# Exploring a minibinder's interface with a Nocardia XRE regulator

The target is an XRE family transcriptional regulator from Nocardia.

Target sequence: MALSLAGKINRMIAYSHRWDEPAIDNLKIAAALTEALGRTVDPGEIAALRTGSVVEITREVAEELCALCGVTDVAYLLPVGDEDVDIDLRLQLWTLARDRGVQHVAARALTRDKLRELIADLRALPVRTR

Starting binder sequence: NKFAKIVREEYVFLKPPEKFGPDLSGEEFDKLFEALKNSETDEEIKEVLKKLIEEAKKNPSLAIVLKHFKKSLPELFEEIASQ

Predicted starting complex, target first:
Amino acid sequence: MALSLAGKINRMIAYSHRWDEPAIDNLKIAAALTEALGRTVDPGEIAALRTGSVVEITREVAEELCALCGVTDVAYLLPVGDEDVDIDLRLQLWTLARDRGVQHVAARALTRDKLRELIADLRALPVRTR
Amino acid sequence: NKFAKIVREEYVFLKPPEKFGPDLSGEEFDKLFEALKNSETDEEIKEVLKKLIEEAKKNPSLAIVLKHFKKSLPELFEEIASQ
Repeated sequence: MALSLAGKINRMIAYSHRWDEPAIDNLKIAAALTEALGRTVDPGEIAALRTGSVVEITREVAEELCALCGVTDVAYLLPVGDEDVDIDLRLQLWTLARDRGVQHVAARALTRDKLRELIADLRALPVRTR
Repeated sequence: NKFAKIVREEYVFLKPPEKFGPDLSGEEFDKLFEALKNSETDEEIKEVLKKLIEEAKKNPSLAIVLKHFKKSLPELFEEIASQ
């Protein structure tokens, strides 16, 4: 299922942290973007994107937000075809796996259907305790 | 050595993103996974897979990985069960 821009941004943020740390907050995201872009980005701008109050994103902000979150292909936020679908499934896979202590995946062909099956099985597992 | 060829040529082996940081709880499973990837004969594949099955009993989350491996290559698991 294709998510909104806000949904994808939230998924990237949920993905982009160490297994033993919380997700980065809007204050820190805004600070990182301010430094990278050389102009002020305040936390309110980040919140507006994450809530869907603002439904468009500039390429420069999209690129830096992807880089911050470790998503190397800006096509996730600015797709031309359906390349965001595969990226999104992989973000879901790893985020679920991280939180359940699954550190390796080996599969015979990683089709969208296989990824969805793995994701469903991972969702059924309890989140690990540290 | 048909199983070893299938695993080497048709399987995709993925590692976690570096952003997650090191998680040493799975070190033994990691070593066995690397050995599986590098196995050249069916005998090597079977020996490594037996060890992976035993490690997965210790952690049900790891059993998910083997569940999908088994679904994609059931005849290998059948041969192991017959030993």

Every structure and every effect on binding described here is computed, not measured in an experiment.

## Step 1: Positions 13 and 61

Changing the binder's Phe13 to Arg and Ser61 to Tyr makes the modelled interaction weaker than in the starting design, which stays the running best. In the binder's strand, Arg13 lies against target His104, whereas Phe13 lay against Ala106. Tyr61 trades serine's hydrogen bond to the backbone of target Arg100 for one to Pro126, and adds packing nearby. The binder shifts, and its Val12 loses a backbone hydrogen bond to target Ala107 as others form. This altered strand pairing may outweigh the added packing.

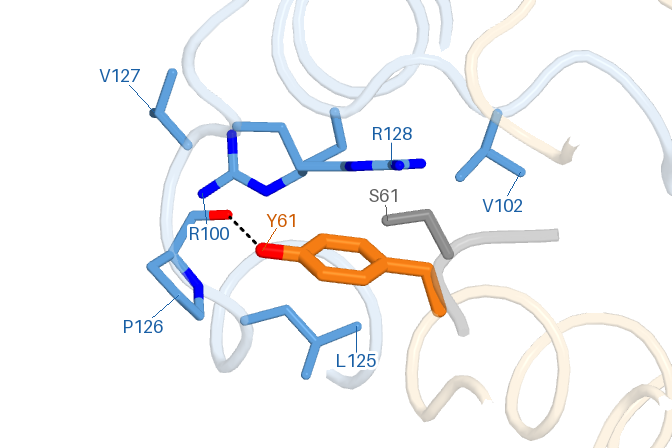
Ser61 to Tyr near target Arg100, Val102, Leu125 and Arg128, with the old side chain gray, the new one orange and target residues blue. Dashes in these pictures mark polar contacts in a single prediction; the text follows the consensus of the predictions, so the two can differ.

## Step 2: Positions 19, 20 and 30

Lys19 to Glu, Phe20 to Glu and Asp30 to Lys are together predicted to be severely damaging. The variant cannot be placed reliably, so only the old contacts offer clues. Phe20 rests against target Tyr15, Trp94 and Arg98, a largely aromatic patch where burying a carboxylate could be costly. Losing the hydrogen bond from Asp30 to target His104 might also contribute.

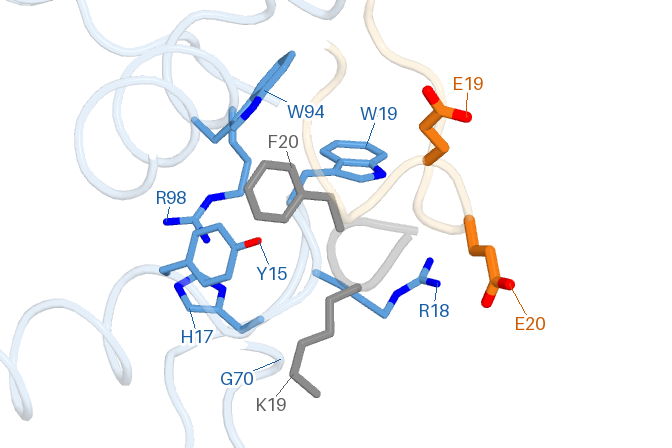
Phe20 to Glu and Lys19 to Glu, overlaid on the earlier pose near target Tyr15, Trp19, Trp94 and Arg98.

## Step 3: Positions 6 and 15

With Ile6 to Phe and Lys15 to Asn, the design ranks lower. Phe6 meets target Arg108 as isoleucine did, and either residue at 15 only grazes target Trp94. The binder's Glu10, however, stops packing against Arg108, perhaps because the larger ring competes for the same space.

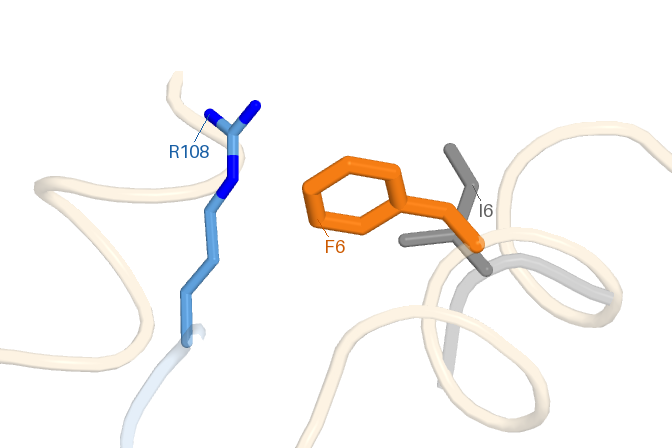
Ile6 to Phe beside target Arg108.

## Step 4: Positions 16 and 20

With Pro16 to Ser and Phe20 to Leu, the design ranks higher and becomes the running best. Ser16 keeps proline's packing against target Trp94 and Gln103 and adds a backbone hydrogen bond to Gln103. Serine has the backbone NH that proline lacks, which may let the strand pairing extend into this loop. Leu20 preserves the contacts with target Tyr15, Trp94 and Arg98, so an aromatic ring seems unnecessary there. Either change could account for the gain.

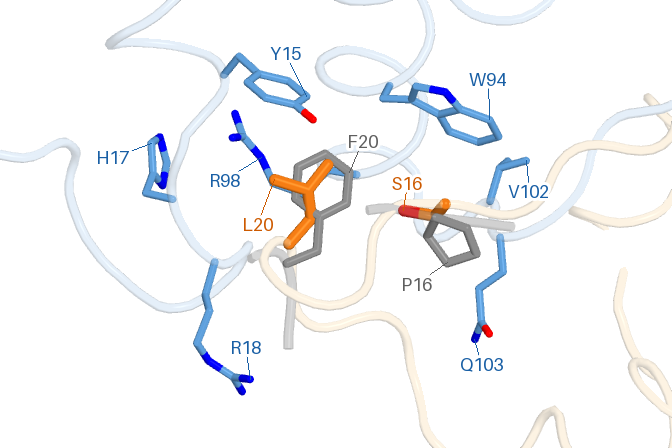
Pro16 to Ser and Phe20 to Leu with target Tyr15, Trp94, Arg98 and Gln103.

## Step 5: Positions 33 and 65

After Phe33 to Tyr and Val65 to Tyr, the modelled interaction gets much weaker. Both residues sit on binder helices facing the target's strand. Phe33 covers target His104, Val105 and Ala106, but Tyr33 retains only His104. Position 65 moves the other way, leaving His104 for Val105 and Ala106. Two bulky rings with polar tips may crowd this surface.

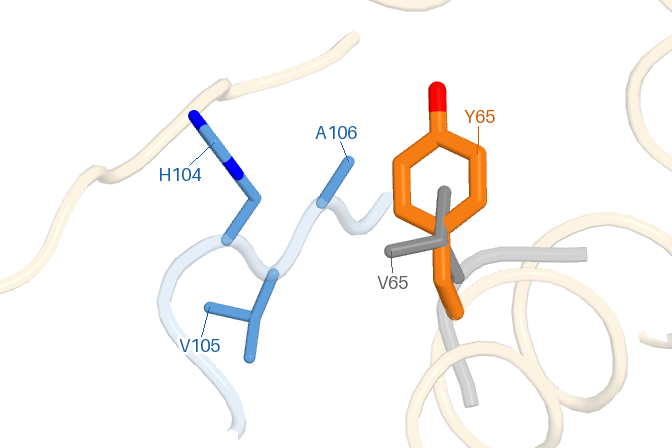
Val65 to Tyr alongside target His104, Val105 and Ala106.

## Step 6: Positions 16 and 33

The pairing of Ser16 to Glu with Phe33 to Ile is predicted to be deleterious. Glu16 still touches target Trp94 but gives up both packing and the backbone hydrogen bond with Gln103. The smaller Ile33 reaches target His104 but no longer Val105 or Ala106. Both losses plausibly loosen the hold along the target's strand.

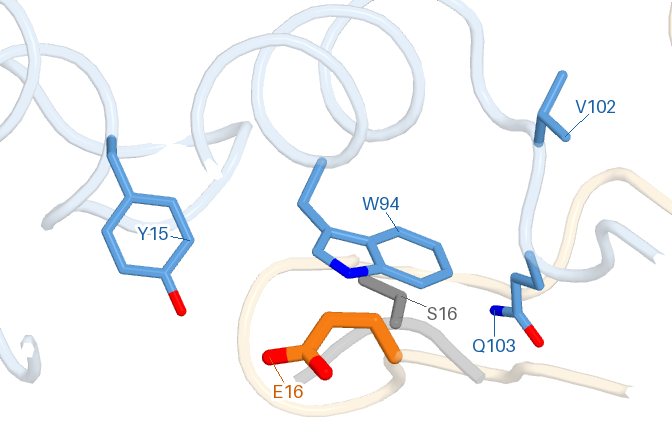
Ser16 to Glu near target Trp94 and Gln103.

## Step 7: Positions 11 and 72

A design carrying Tyr11 to Ser and Ser72 to Gln ranks far lower, and no dependable model of its complex emerges. In the running best, both positions contact target Arg108, and Tyr11 also lies against target Ala107. Serine probably cannot replace that broad ring surface, although the longer Gln72 may share the blame.

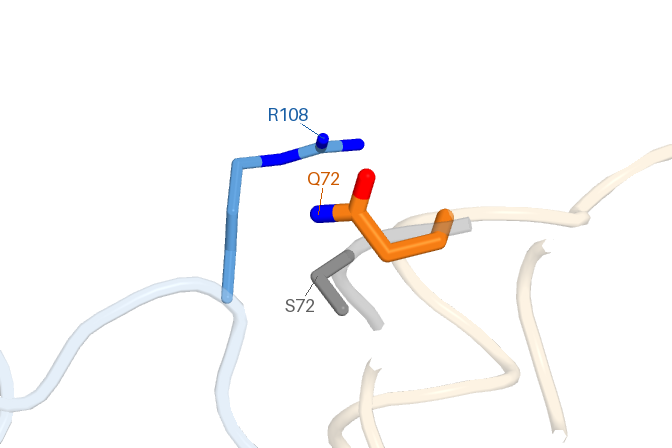
Ser72 to Gln beside target Arg108.

## Step 8: Positions 14 and 73

Leu14 to Tyr and Leu73 to Gln are predicted to be highly deleterious, leaving the binder's placement uncertain. Leu14 nestles among target Trp94, Val105 and Leu110 while its backbone pairs with Val105. Tyrosine may be too long and polar for this hydrophobic site. Leu73 only brushes target Arg108, so any cost there might arise within the binder's own fold.

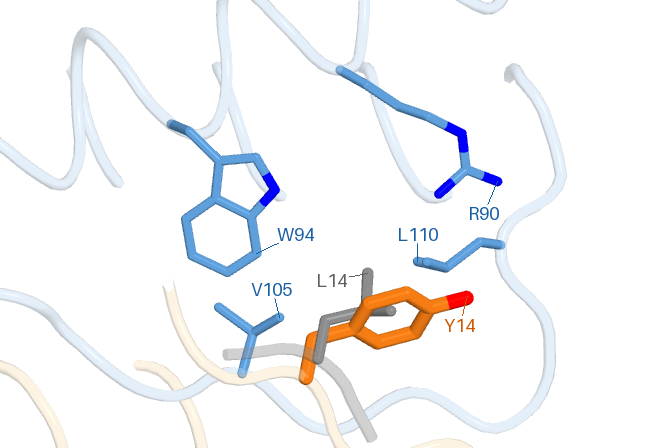
Leu14 to Tyr among target Arg90, Trp94, Val105 and Leu110.

## Step 9: Positions 10 and 21

Changing Glu10 to Leu and Gly21 to Gln greatly weakens the modelled interaction, and the prediction settles on no clear arrangement. Leucine cannot keep the salt bridge between Glu10 and target Arg108. Gly21 hydrogen-bonds through its backbone to target Trp19, and glutamine may resist a loop shape that glycine adopts easily.

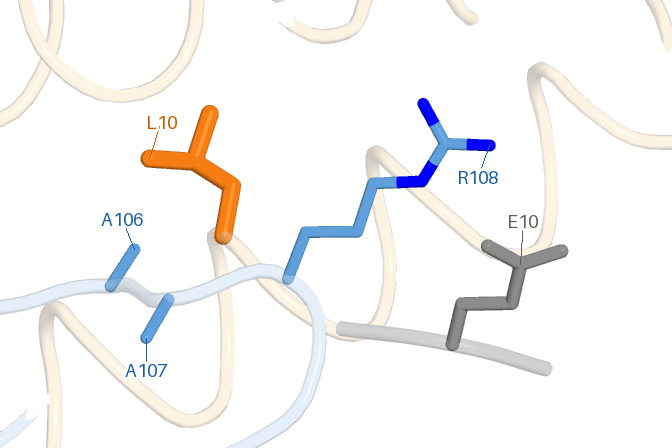
Glu10 to Leu, overlaid on the earlier pose near target Ala106, Ala107 and Arg108.

## Step 10: Positions 68 and 71

His68 to Glu and Lys71 to Arg are predicted to be beneficial, and both join the running best. In the binder's fourth helix, His68 lay against target Glu117 and Leu118 and hydrogen-bonded to Asp121. Glu68 instead forms a salt bridge with target Lys114, packs against Ala106 and Ala107, and hydrogen-bonds to the Arg108 backbone. Arg71 keeps lysine's salt bridge to target Glu117 and adds one to Asp121, as its broad guanidinium group allows. Each new residue also sits near a like charge, but the attractions appear to prevail.

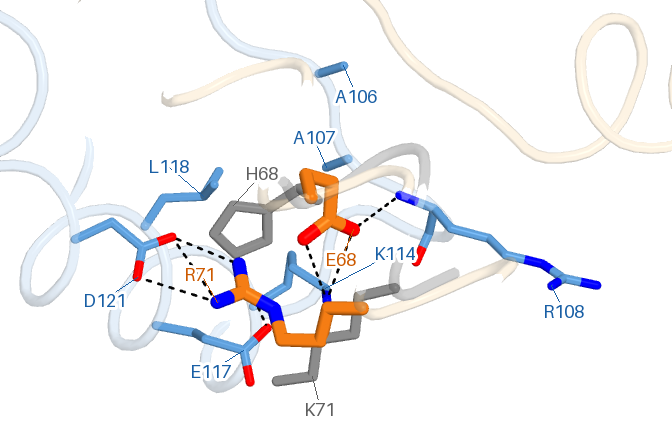
His68 to Glu and Lys71 to Arg with target Arg108, Lys114, Glu117 and Asp121.

## Step 11: Positions 10 and 75

With Glu10 to Asn and Glu75 to Asp, the design ranks lower. The shorter, neutral Asn10 loses the salt bridge to target Arg108 and the backbone hydrogen bond to Ala109. Position 75 has no lasting contact with the target in either form, making position 10 the likelier cause.

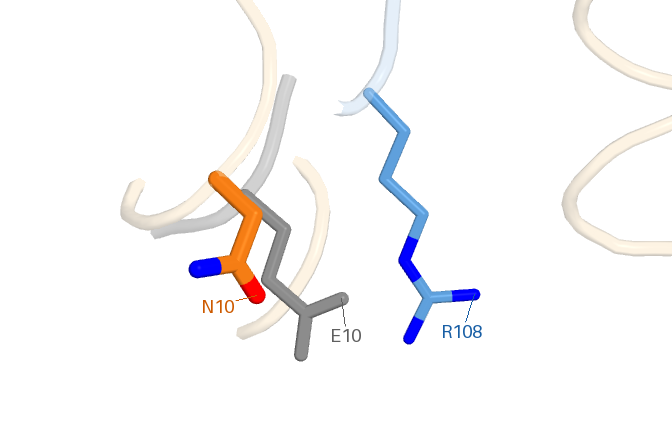
Glu10 to Asn beside target Arg108.

## Step 12: Positions 11 and 69

Tyr11 to Arg combined with Phe69 to Ala is predicted to be very damaging. Tyrosine's packing against target Ala107 and Arg108 dwindles to a glancing touch on Ala107, possibly because the two arginines repel. The binder's Glu10 and Glu68 also lose hydrogen bonds to the target's backbone. Position 69 hardly meets the target either way, but removing its ring may hollow out the binder.

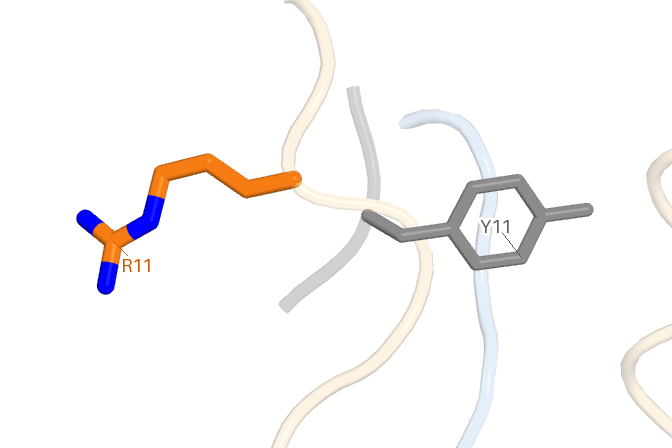
Tyr11 to Arg, with the old binder overlaid on the new pose and no target residue near enough to draw.

## Step 13: Positions 12 and 21

After Val12 to Ala and Gly21 to Asp, the design ranks far lower and has no trustworthy bound structure. Val12 pairs its backbone with target Ala107 and rests against Leu110. Alanine offers less hydrophobic surface and favors strands less, which could undermine both contacts. As in step 9, the loop may also miss its glycine.

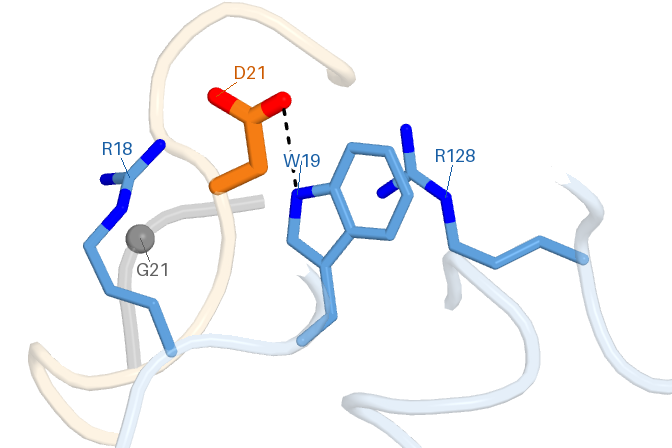
Gly21 to Asp near target Arg18, Trp19 and Arg128.

## Step 14: Positions 68 and 69

Glu68 to Leu and Phe69 to Ile make the modelled interaction much weaker. Leu68 finds hydrophobic partners in target Val105, Ala106 and Leu118, but forfeits the salt bridge to Lys114 and the hydrogen bond to Arg108. Ile69 loses phenylalanine's faint contact with target Ala106. The polar contacts may be worth more than the new packing, though removing Phe69 is again a possible cause.

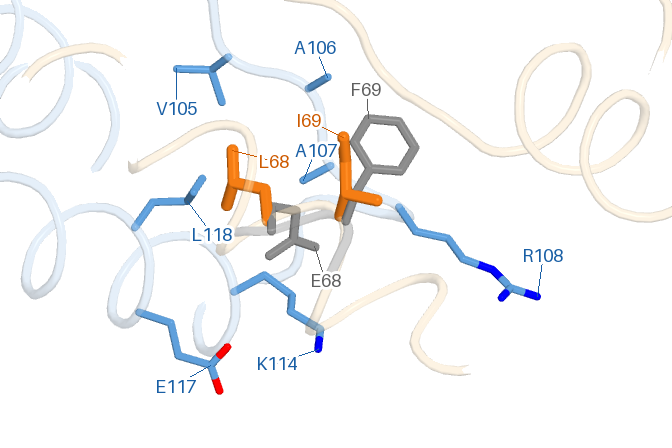
Glu68 to Leu and Phe69 to Ile near target Val105, Ala106, Lys114 and Leu118.

## Step 15: Positions 22, 23 and 73

Together, Pro22 to Asn, Asp23 to Tyr and Leu73 to Tyr are predicted to be strongly deleterious. Where the variant sits is unresolved. These loop residues touch the target lightly at most in the running best, so the contacts do not explain the result.

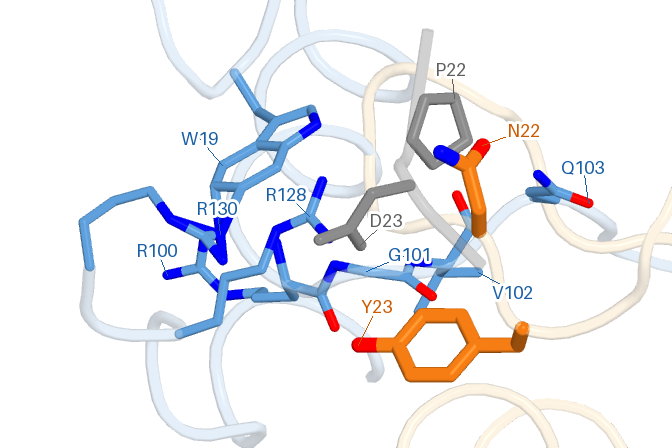
Asp23 to Tyr and Pro22 to Asn, overlaid on the earlier pose near target Trp19, Gln103 and Arg128.

## Step 16: Positions 22, 29 and 72

Together, Pro22 to Arg, Phe29 to Met and Ser72 to Glu are predicted to be advantageous, and all three enter the running best. Arg22 stays at the fringe near target Gln103, while Met29 takes over phenylalanine's contact with target His104. Glu72 keeps serine's contacts with target Arg108 and adds salt bridges to Arg108 and Lys114, despite the nearby Glu117. This charge pairing is the most plausible source of the gain, but it is not tested alone.

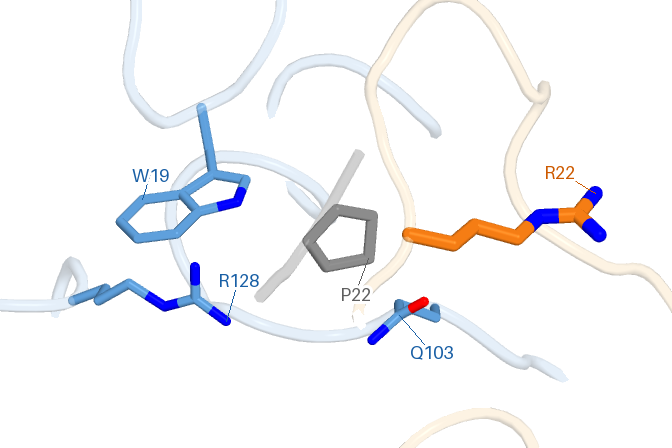
Pro22 to Arg near target Trp19, Gln103 and Arg128.

## Step 17: Positions 22, 29 and 72

A design with Arg22 to His, Met29 to Leu and Glu72 to Leu ranks far lower. His22 makes fuller contact with target Gln103, and Leu29 still meets target His104. Leu72 packs against target Arg108 but cannot form salt bridges with it or with Lys114, which supports the inference that a negative charge matters at 72.

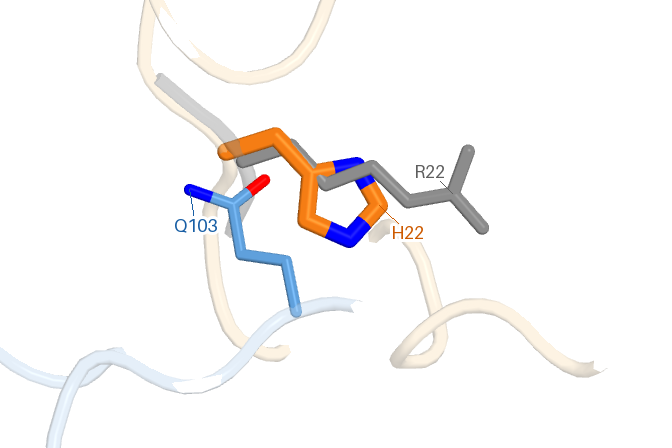
Arg22 to His beside target Gln103.

## Step 18: Positions 11 and 16

Following Tyr11 to Ile and Ser16 to Val, the modelled interaction gets weaker. Val16 preserves serine's contacts, including the backbone hydrogen bond with target Gln103. Ile11 reaches only target Arg108, whereas tyrosine spans Ala106 through Arg108, so reduced coverage of the strand is the more evident explanation.

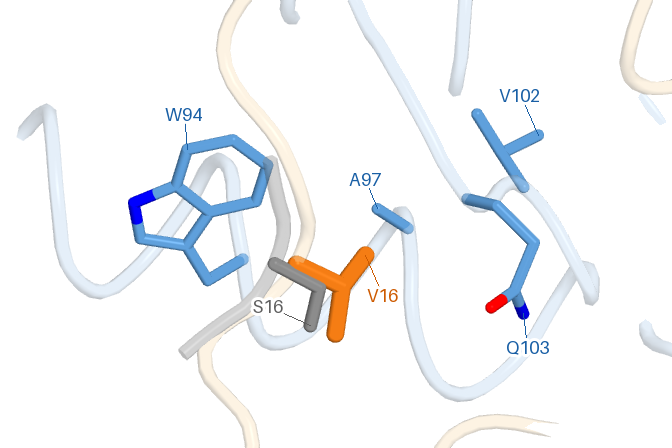
Ser16 to Val with target Trp94, Ala97, Val102 and Gln103.

## Step 19: Positions 13 and 33

Phe13 to Leu and Phe33 to Leu are predicted to be severely damaging, with no reliable placement of the binder. Phe13 covers target Ala106, and Phe33 covers target His104 and Val105. Since leucine is also hydrophobic, ring size or shape probably matters at one or both positions.

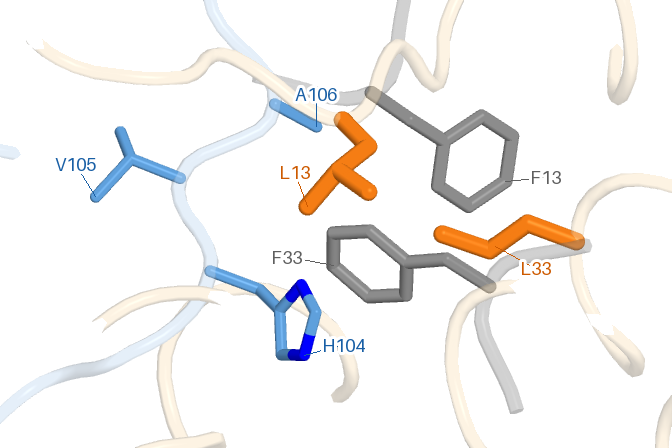
Phe13 to Leu and Phe33 to Leu near target His104, Val105 and Ala106.

## What this target wants from a binder

The best design overall comes from step 16 and ranks far higher than the start, with a confidently predicted interface. It carries Pro16 to Ser, Phe20 to Leu, Pro22 to Arg, Phe29 to Met, His68 to Glu, Lys71 to Arg and Ser72 to Glu.

Final binder sequence: NKFAKIVREEYVFLKSPEKLGRDLSGEEMDKLFEALKNSETDEEIKEVLKKLIEEAKKNPSLAIVLKEFKRELPELFEEIASQ

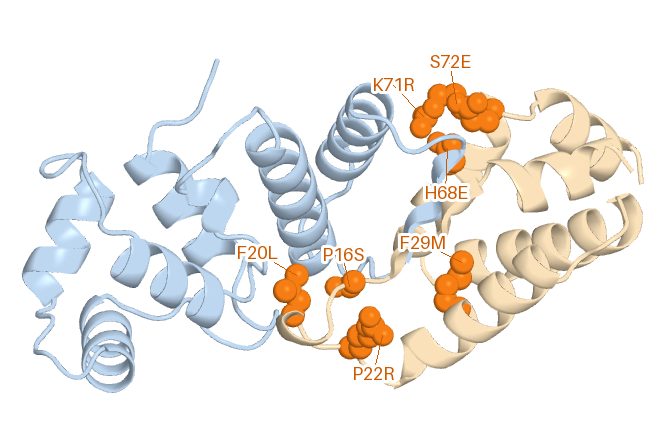
The whole final complex, with the target pale blue, the binder pale orange and side chains that differ from the start as orange spheres.

The predictions favor a binder strand whose backbone pairs with the target's, with binder positions 10, 12, 14 and 16 meeting target Ala109, Ala107, Val105 and Gln103 respectively. Aromatic side chains at binder positions 11, 13 and 33 cover the target's strand. Aliphatic ones at 12, 14 and 20 suit the hydrophobic surface around target Leu110 and Trp94, and a small residue with a backbone NH suits position 16.

Beside this strand, the predictions favor matched charges: glutamates at binder positions 10, 68 and 72 for target Arg108 and Lys114, and basic residues at 67 and 71 for target Asp121 and Glu117.

Because the changes come in groups, each single-position preference remains an inference. With that caution, the predictions argue against neutralizing those glutamates, replacing the rings at binder positions 11, 13, 33 or 69, putting tyrosine at 14 or 65, placing an acid at 20, or giving Gly21 a side chain.